Side-chain changes in a nanobody against an integrase DNA-binding domain-containing protein

The target was an integrase DNA-binding domain-containing protein from Pseudomonadota, possibly a single domain of it.

Target sequence: MLADTKLRNLKPKDKLYKVNDRDGLYVAVTPASSISFRYNHPIHGRQKTITFGRYGVGGITLAEAHERTGRGQEADRRREISSQREGAGQSPR

Starting nanobody, numbered sequentially along the chain: QLQLVESGGGLVQAGGSMRLSCAASRNIIDYLVGWHRQAPGKQRELVAKIDKDVPEYADSVKGRFTISRDNTKNTVYLQMNSLKVEDTAVYYCAADTPYSDYTYWGQGTQVTVSS

The predicted pose of the binder on its target:
Amino acid sequence: MLADTKLRNLKPKDKLYKVNDRDGLYVAVTPASSISFRYNHPIHGRQKTITFGRYGVGGITLAEAHERTGRGQEADRRREISSQREGAGQSPR
Amino acid sequence: QLQLVESGGGLVQAGGSMRLSCAASRNIIDYLVGWHRQAPGKQRELVAKIDKDVPEYADSVKGRFTISRDNTKNTVYLQMNSLKVEDTAVYYCAADTPYSDYTYWGQGTQVTVSS
Repeated sequence: MLADTKLRNLKPKDKLYKVNDRDGLYVAVTPASSISFRYNHPIHGRQKTITFGRYGVGGITLAEAHERTGRGQEADRRREISSQREGAGQSPR
Repeated sequence: QLQLVESGGGLVQAGGSMRLSCAASRNIIDYLVGWHRQAPGKQRELVAKIDKDVPEYADSVKGRFTISRDNTKNTVYLQMNSLKVEDTAVYYCAADTPYSDYTYWGQGTQVTVSS
């Protein structure tokens, strides 16, 4: 699980690497030293990645990323319930 | 698709100054841009980066180097003052966005600081 002290101390490597938090949230750390929040969740048996924004000045906070993760998980639960009733994987989103 | 071209390297005496340029083939306003360097036999290291207009520097160059950008020219600069022999390296610029796993790199420009 991530904390602000860990995020501030992440160092770039020669290749992009990912650091998991929880509930499908992770950060991507690029060779150019950017840190971005990404949310990875399953839709219809596929993985979908949504980028919430960059950590740091002008970006979003860890708390904001966690809030958005919670909203994404709630939306996913609603789609699963609707899909079970309809049988097919149609999504209004 | 984004191309980066460094320029401005060369030979300079210790204590001297030099400005590097990283010219981009298109608008880079949404990119984080960094200057990296690699000396012979060493791993590549971040020297400075700029996100929007907020710079950060490696401890070894603070107070001596300044990163800046001119979005009207799609160019990022590295002003290097009080150069030391240990600043000798190939300097690369790199750019990315939070929405892609890909990092764009320039070809590099040699900086040689003589004593």

All structures and outcomes here were computed rather than measured, so every statement about binding is a prediction drawn from a modelled interface.

The first variant had tyrosine in place of Leu32, a CDR1 residue that rested against the target's Ala32, Ser33 and Ser34. It ranked better and became the parent, the design on which further changes were made. The tyrosine stayed against target Ala32 and Ser34 and also reached Arg54, packing with it and forming a hydrogen bond. Elsewhere, binder Arg44 and Trp105 met target Asp14, while some contacts went, including the backbone hydrogen bond from binder Ser100 to target Arg38. A side chain able to hydrogen-bond probably suited this polar patch better than leucine did.

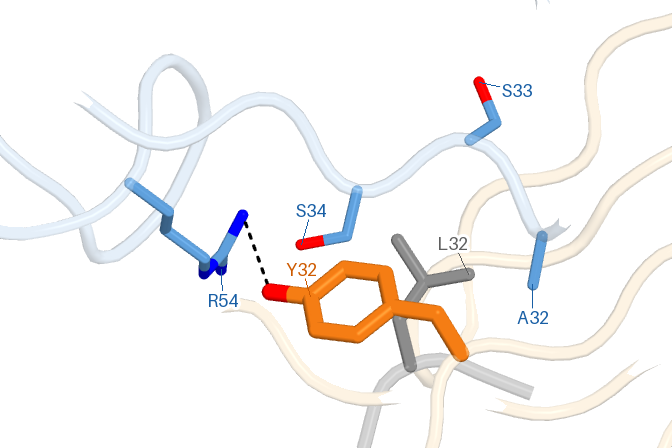
Tyrosine (orange) in place of binder Leu32 (gray), with target Ala32, Ser33, Ser34 and Arg54 in blue. In every panel, a dashed line is a polar contact in that particular model; the text follows the consensus of the predictions, so the two can differ.

Next came glutamate in place of Pro98 in CDR3. The proline lay against target Arg54, and its backbone hydrogen-bonded to target Ser36 and Arg38. This variant ranked far worse, and no reliable pose emerged. Although an acid looks attractive beside arginines, the rigid proline ring may have been needed to hold the loop backbone in position.

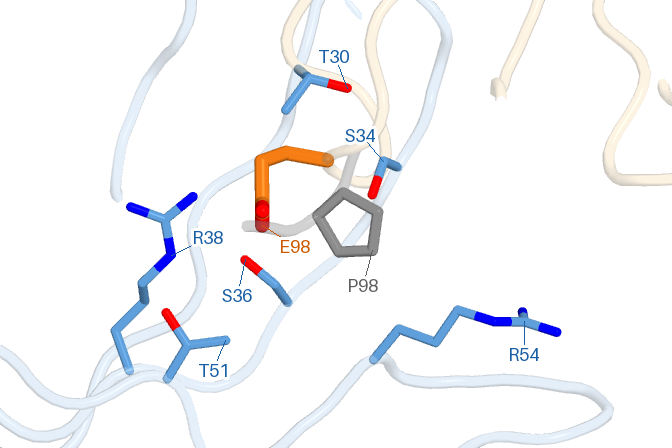
Glutamate in place of binder Pro98, overlaid on the parent's pose near target Ser36, Arg38 and Arg54.

Tyrosine was then tried in place of Asp53, a CDR2 residue with no lasting contact with the target. The ranking hardly moved, and the parent was kept. The tyrosine found no steady partner either, which suggested that this position lay outside the working interface.

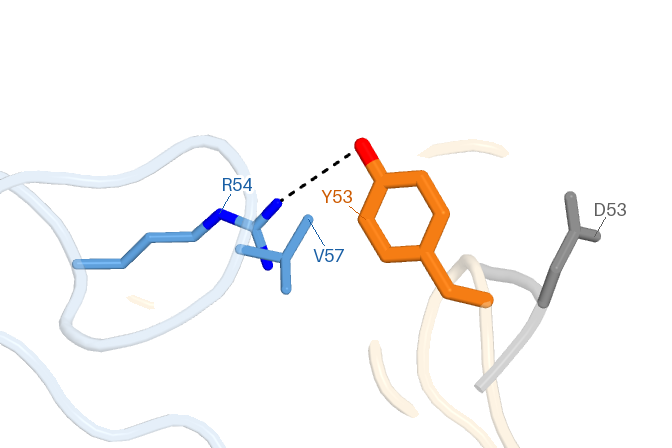
Tyrosine in place of binder Asp53, with target Arg54 and Val57.

Another variant put aspartate in place of Pro98, the binder residue touching target Ser36, Arg38 and Arg54. It underperformed badly in silico and could not be placed on the target with confidence. The shorter acid failed as glutamate had, pointing to the missing ring or the added charge more than to side-chain length.

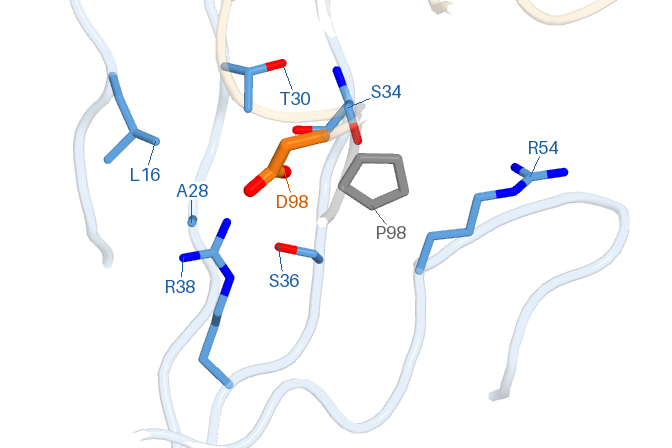
Aspartate in place of binder Pro98, overlaid on the parent's pose near target Ser34, Ser36, Arg38 and Arg54.

Aspartate in place of Pro98 was also paired with aspartate in place of Ser100. While the proline engaged target Ser36, Arg38 and Arg54, the serine only grazed target Leu16 and Arg38. The pair ranked far below the parent, with no dependable binding mode. The proline change had been damaging enough alone, so the most that could be inferred was that the extra acid did not rescue it.

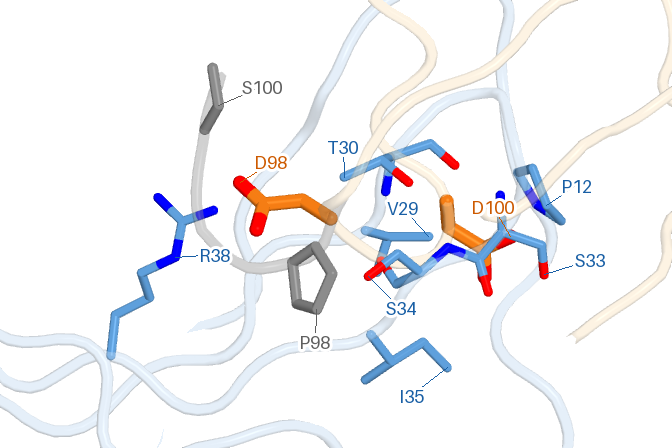
Aspartates in place of binder Pro98 and Ser100, overlaid on the parent's pose near target Thr30, Ser34 and Arg38.

In CDR2, serine went in place of Lys49, which packed against target Ser33 and hydrogen-bonded to it. The modelled interface improved, and this variant became the parent. The serine only brushed target Ala32 and Ser33, so new contacts did not explain the gain. Possibly a long, charged lysine cost more to accommodate there than its hydrogen bond returned.

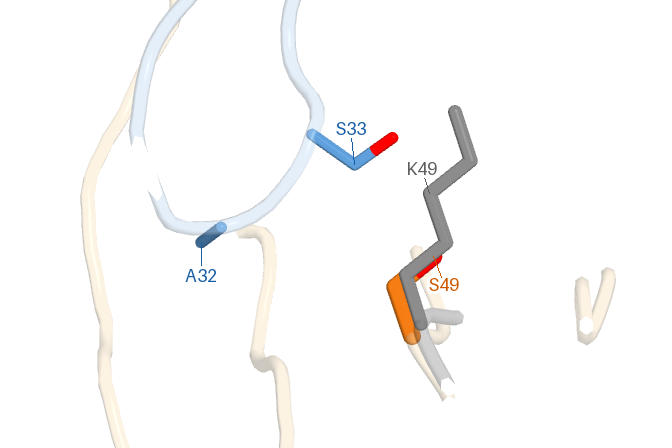
Serine in place of binder Lys49, with target Ala32 and Ser33.

Two CDR3 changes came together, leucine in place of Tyr99 and leucine in place of Asp101. The tyrosine sat against target Thr51, while the aspartate touched target Leu16 and formed a salt bridge with Arg38. The variant ranked far worse and had no trustworthy pose. Leucine cannot pair with an arginine's charge, making the salt bridge a plausible cause, though losing the aromatic ring may also have mattered.

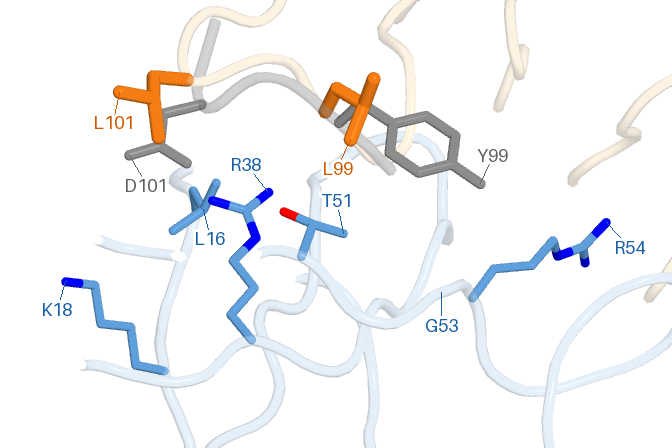
Leucines in place of binder Tyr99 and Asp101, with target Leu16, Arg38 and Thr51.

Tyrosine in place of Asp53 was tried on the parent that now carried Ser49, where the aspartate still had no stable target contact. The two designs ranked about level, and the change was dropped. Once more the ring engaged nothing consistently, so its extra surface apparently went unused.

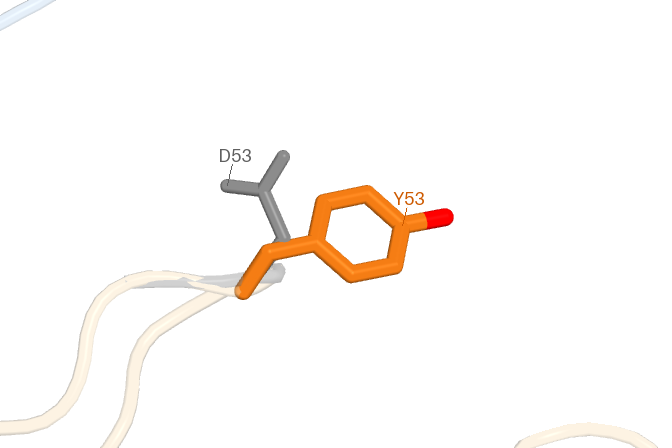
Tyrosine in place of binder Asp53, with no target residue near enough to show.

The same parent received glutamate in place of Pro98. Here the proline lay against target Ser34 and Arg54, with backbone hydrogen bonds to Ser36 and Arg38. The modelled interface deteriorated sharply, leaving the pose uncertain. The gain at binder position 49 had seemingly done nothing to make this loop more tolerant.

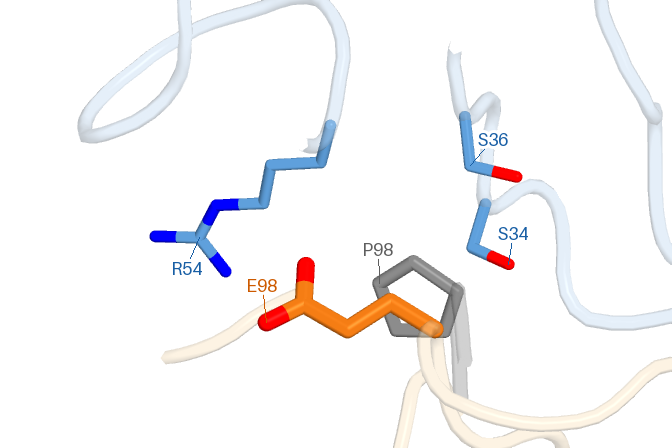
Glutamate in place of binder Pro98, overlaid on the parent's pose near target Ser34, Ser36 and Arg54.

One position along, proline went in place of Tyr99, which leaned on target Thr51. This variant underperformed the parent in silico. The new proline still touched Thr51 and made its own backbone hydrogen bond to target Arg38, but binder Pro98 lost its backbone bonds to target Ser36 and Arg38. Consecutive prolines probably constrained the loop into a less suitable shape.

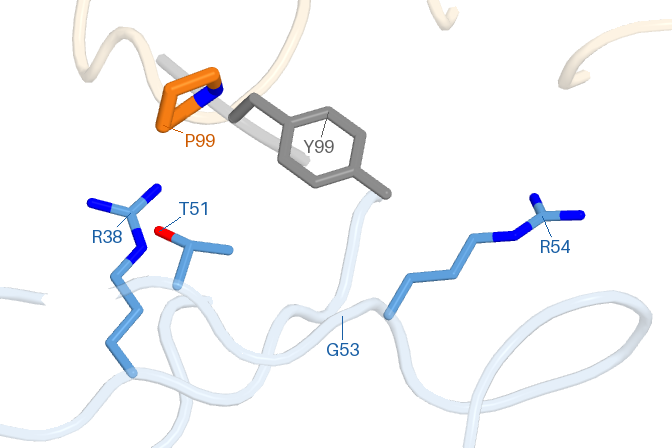
Proline in place of binder Tyr99, with target Arg38, Thr51, Gly53 and Arg54.

In CDR1, asparagine was put in place of Gly34, which made only glancing contact with target Ala32. The result ranked far worse. The asparagine engaged Ala32 no more closely, and the pose shifted: binder His36 moved from target Pro31 to Ala32, binder Tyr32 came off that alanine, and binder Val54 met target Val57. Having no side chain, glycine had likely left room for the target's Pro31 and Ala32 to settle in.

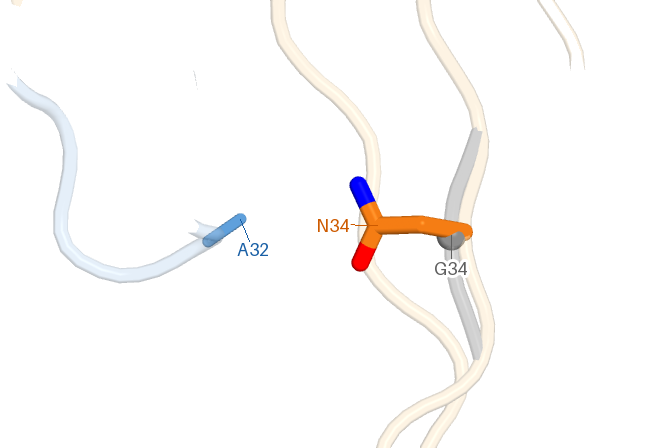
Asparagine in place of binder Gly34 beside target Ala32, with the parent overlaid on the variant's pose.

Serine in place of Thr97 was then combined with aspartate in place of Pro98. The threonine lightly touched target Thr30 and Ser34, and the proline contacted target Ser34, Ser36, Arg38 and Arg54. This combination fell far behind the parent and gave no convincing pose. Since the aspartate alone had been very harmful earlier, the serine's share could not be judged.

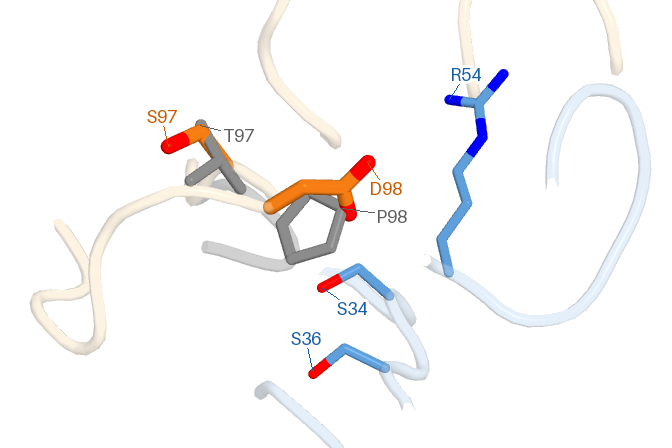
Serine and aspartate in place of binder Thr97 and Pro98, overlaid on the parent's pose near target Ser34, Ser36 and Arg54.

The next variant carried asparagine in place of Tyr32 and lysine in place of Glu56. The tyrosine covered target Ala32, Ser33 and Ser34 and hydrogen-bonded to Arg54, while the CDR2 glutamate just skimmed target Ser33. It outperformed the parent in silico, and both changes were carried forward. The asparagine packed against target Ala32 and Ser34 and hydrogen-bonded to Ser34, Arg54 and the backbone of Ser33, whereas the lysine remained peripheral. Binder Asp96 gained a hydrogen bond to target Ser34, and binder Pro98 lost its backbone bond to target Arg38. An amide, which both donates and accepts hydrogen bonds, plausibly fitted this serine-rich strand, but neither change was tested alone.

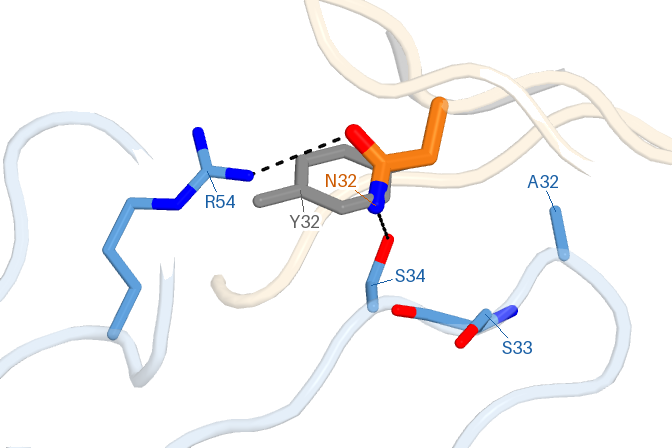
Asparagine in place of binder Tyr32, with target Ala32, Ser33, Ser34 and Arg54.

On that parent, serine went in place of Thr97, whose contact with target Thr30 and Ser34 was marginal. The modelled interface deteriorated greatly. The serine held no steady target contact, and binder Asn32 lost its hydrogen bond to the target's Ser33 backbone along with its bonding and packing at Ser34. Threonine's branched side chain may have braced CDR3 and the neighbouring CDR1, a role that target contacts alone would not reveal.

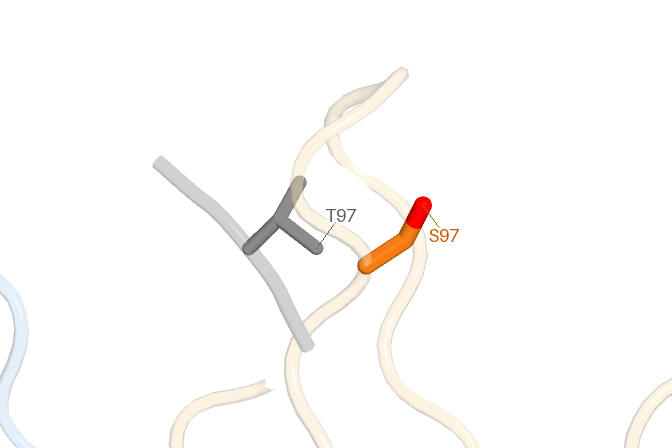
Serine in place of binder Thr97, with the parent overlaid on the variant's pose.

Serine was also tried in place of Asn32, which touched target Ala32 and hydrogen-bonded to target Ser33, Ser34 and Arg54. The ranking was essentially unchanged, so the asparagine stayed. The serine still packed against target Ala32 and Ser34 and now bonded to the alanine's backbone. Meanwhile binder Lys52 reached target Arg54, and binder Pro98 regained its backbone bond to target Arg38. These gains probably offset the losses, suggesting that more than one polar arrangement could serve here.

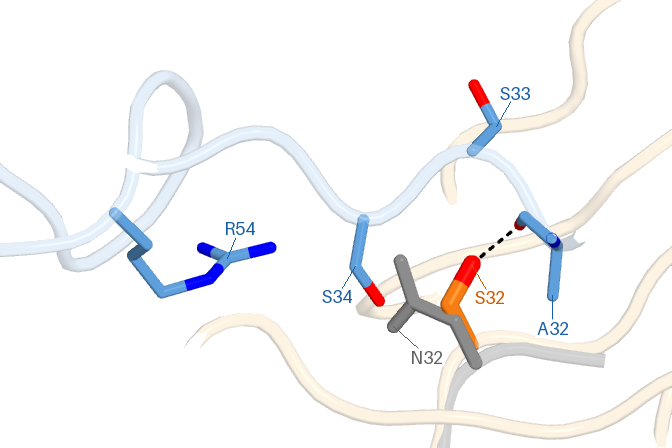
Serine in place of binder Asn32, with target Ala32, Ser33, Ser34 and Arg54.

At the base of CDR3, tyrosine went in place of Ala94, which scarcely reached target Ala32. The variant ranked much worse, with no well-defined pose. There was probably too little space for an aromatic ring so close to the target's loop.

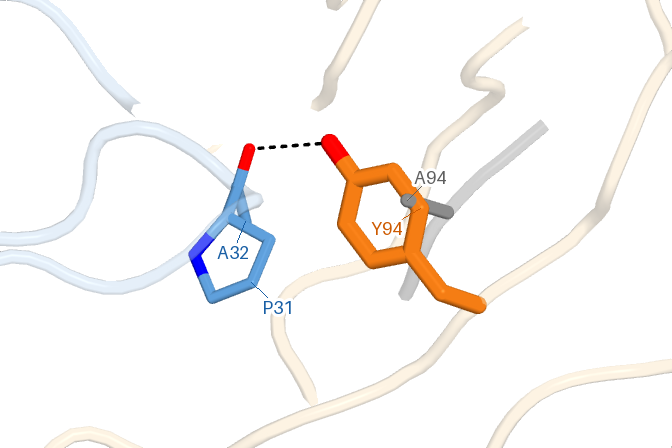
Tyrosine in place of binder Ala94, with target Pro31 and Ala32.

Another variant combined tyrosine in place of Asn32 with methionine in place of Thr103. The asparagine engaged target Ala32, Ser33, Ser34 and Arg54, and the CDR3 threonine rested on target Pro31. It underperformed heavily in silico, and its placement was unreliable. Tyrosine had been accommodated in earlier parents, so crowding of target Pro31 by the longer methionine was a reasonable suspect, although the two effects were not separated.

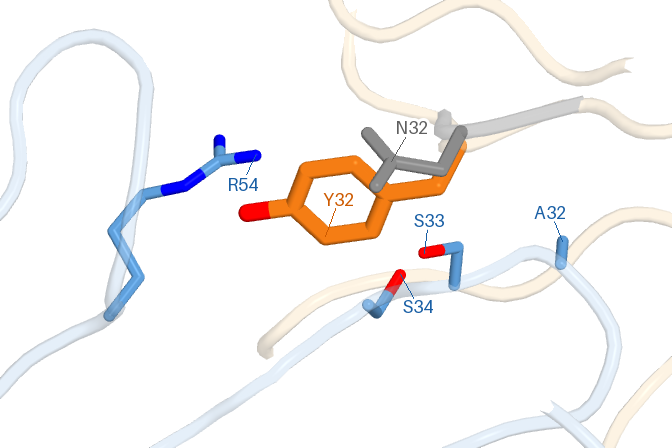
Tyrosine in place of binder Asn32, overlaid on the parent's pose near target Ala32, Ser33, Ser34 and Arg54.

Tyrosine was put in place of Asp96, a CDR3 residue that packed against target Thr30 and Ala32 and hydrogen-bonded to Thr30, Ser34 and the Ala32 backbone. This ranked far worse than the parent and yielded no credible pose. A bulky ring likely could neither fit the site nor reproduce the carboxylate's hydrogen bonds.

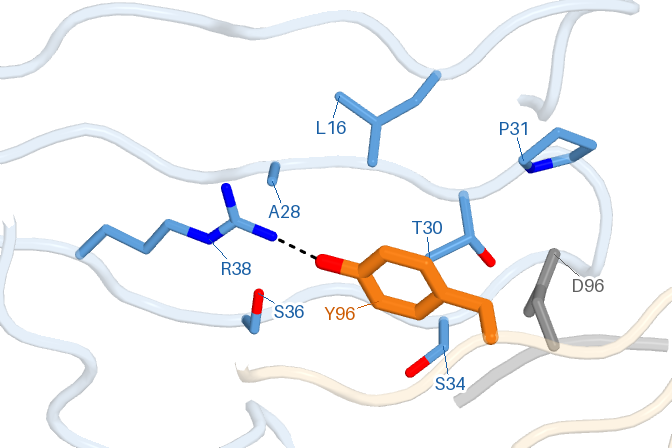
Tyrosine in place of binder Asp96, with target Thr30, Pro31, Ser34 and Ser36.

The best design overall had asparagine in place of Leu32, serine in place of Lys49 and lysine in place of Glu56. It ranked far better than the start, and its interface was predicted with moderate confidence.

Final sequence: QLQLVESGGGLVQAGGSMRLSCAASRNIIDYNVGWHRQAPGKQRELVASIDKDVPKYADSVKGRFTISRDNTKNTVYLQMNSLKVEDTAVYYCAADTPYSDYTYWGQGTQVTVSS

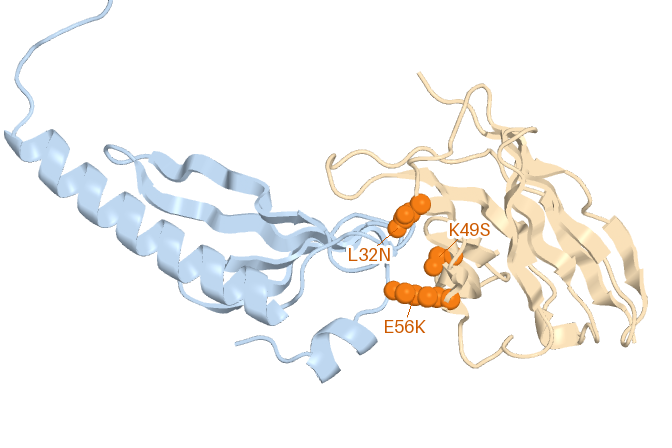
The final complex, with the target pale blue, the binder pale orange and the side chains that differ from the start as orange spheres.

Against this target, the predictions favored a compact, polar fit along its stretch from Thr30 to Ser34. On the binder, that meant aspartate at 96 and a hydrogen-bonding residue at 32, where asparagine and serine did about equally well. They also favored keeping binder Pro98 against target Ser34, Ser36 and Arg54, binder Tyr99 on target Thr51, and binder Thr97 as a likely brace. In the final model, binder Asp101 and Asp51 formed salt bridges with target Arg38 and Arg54 respectively, while binder His36, Thr103 and Trp105 surrounded target Pro31. Serine was preferred to lysine at binder position 49, and tyrosine at 53 made no real difference. The binder changes to avoid, by these predictions, were acids at 98, proline at 99, serine at 97, leucines at 99 and 101 together, tyrosine at 32 together with methionine at 103, and added bulk at 34, 94 or 96, all close to the target's Ala32.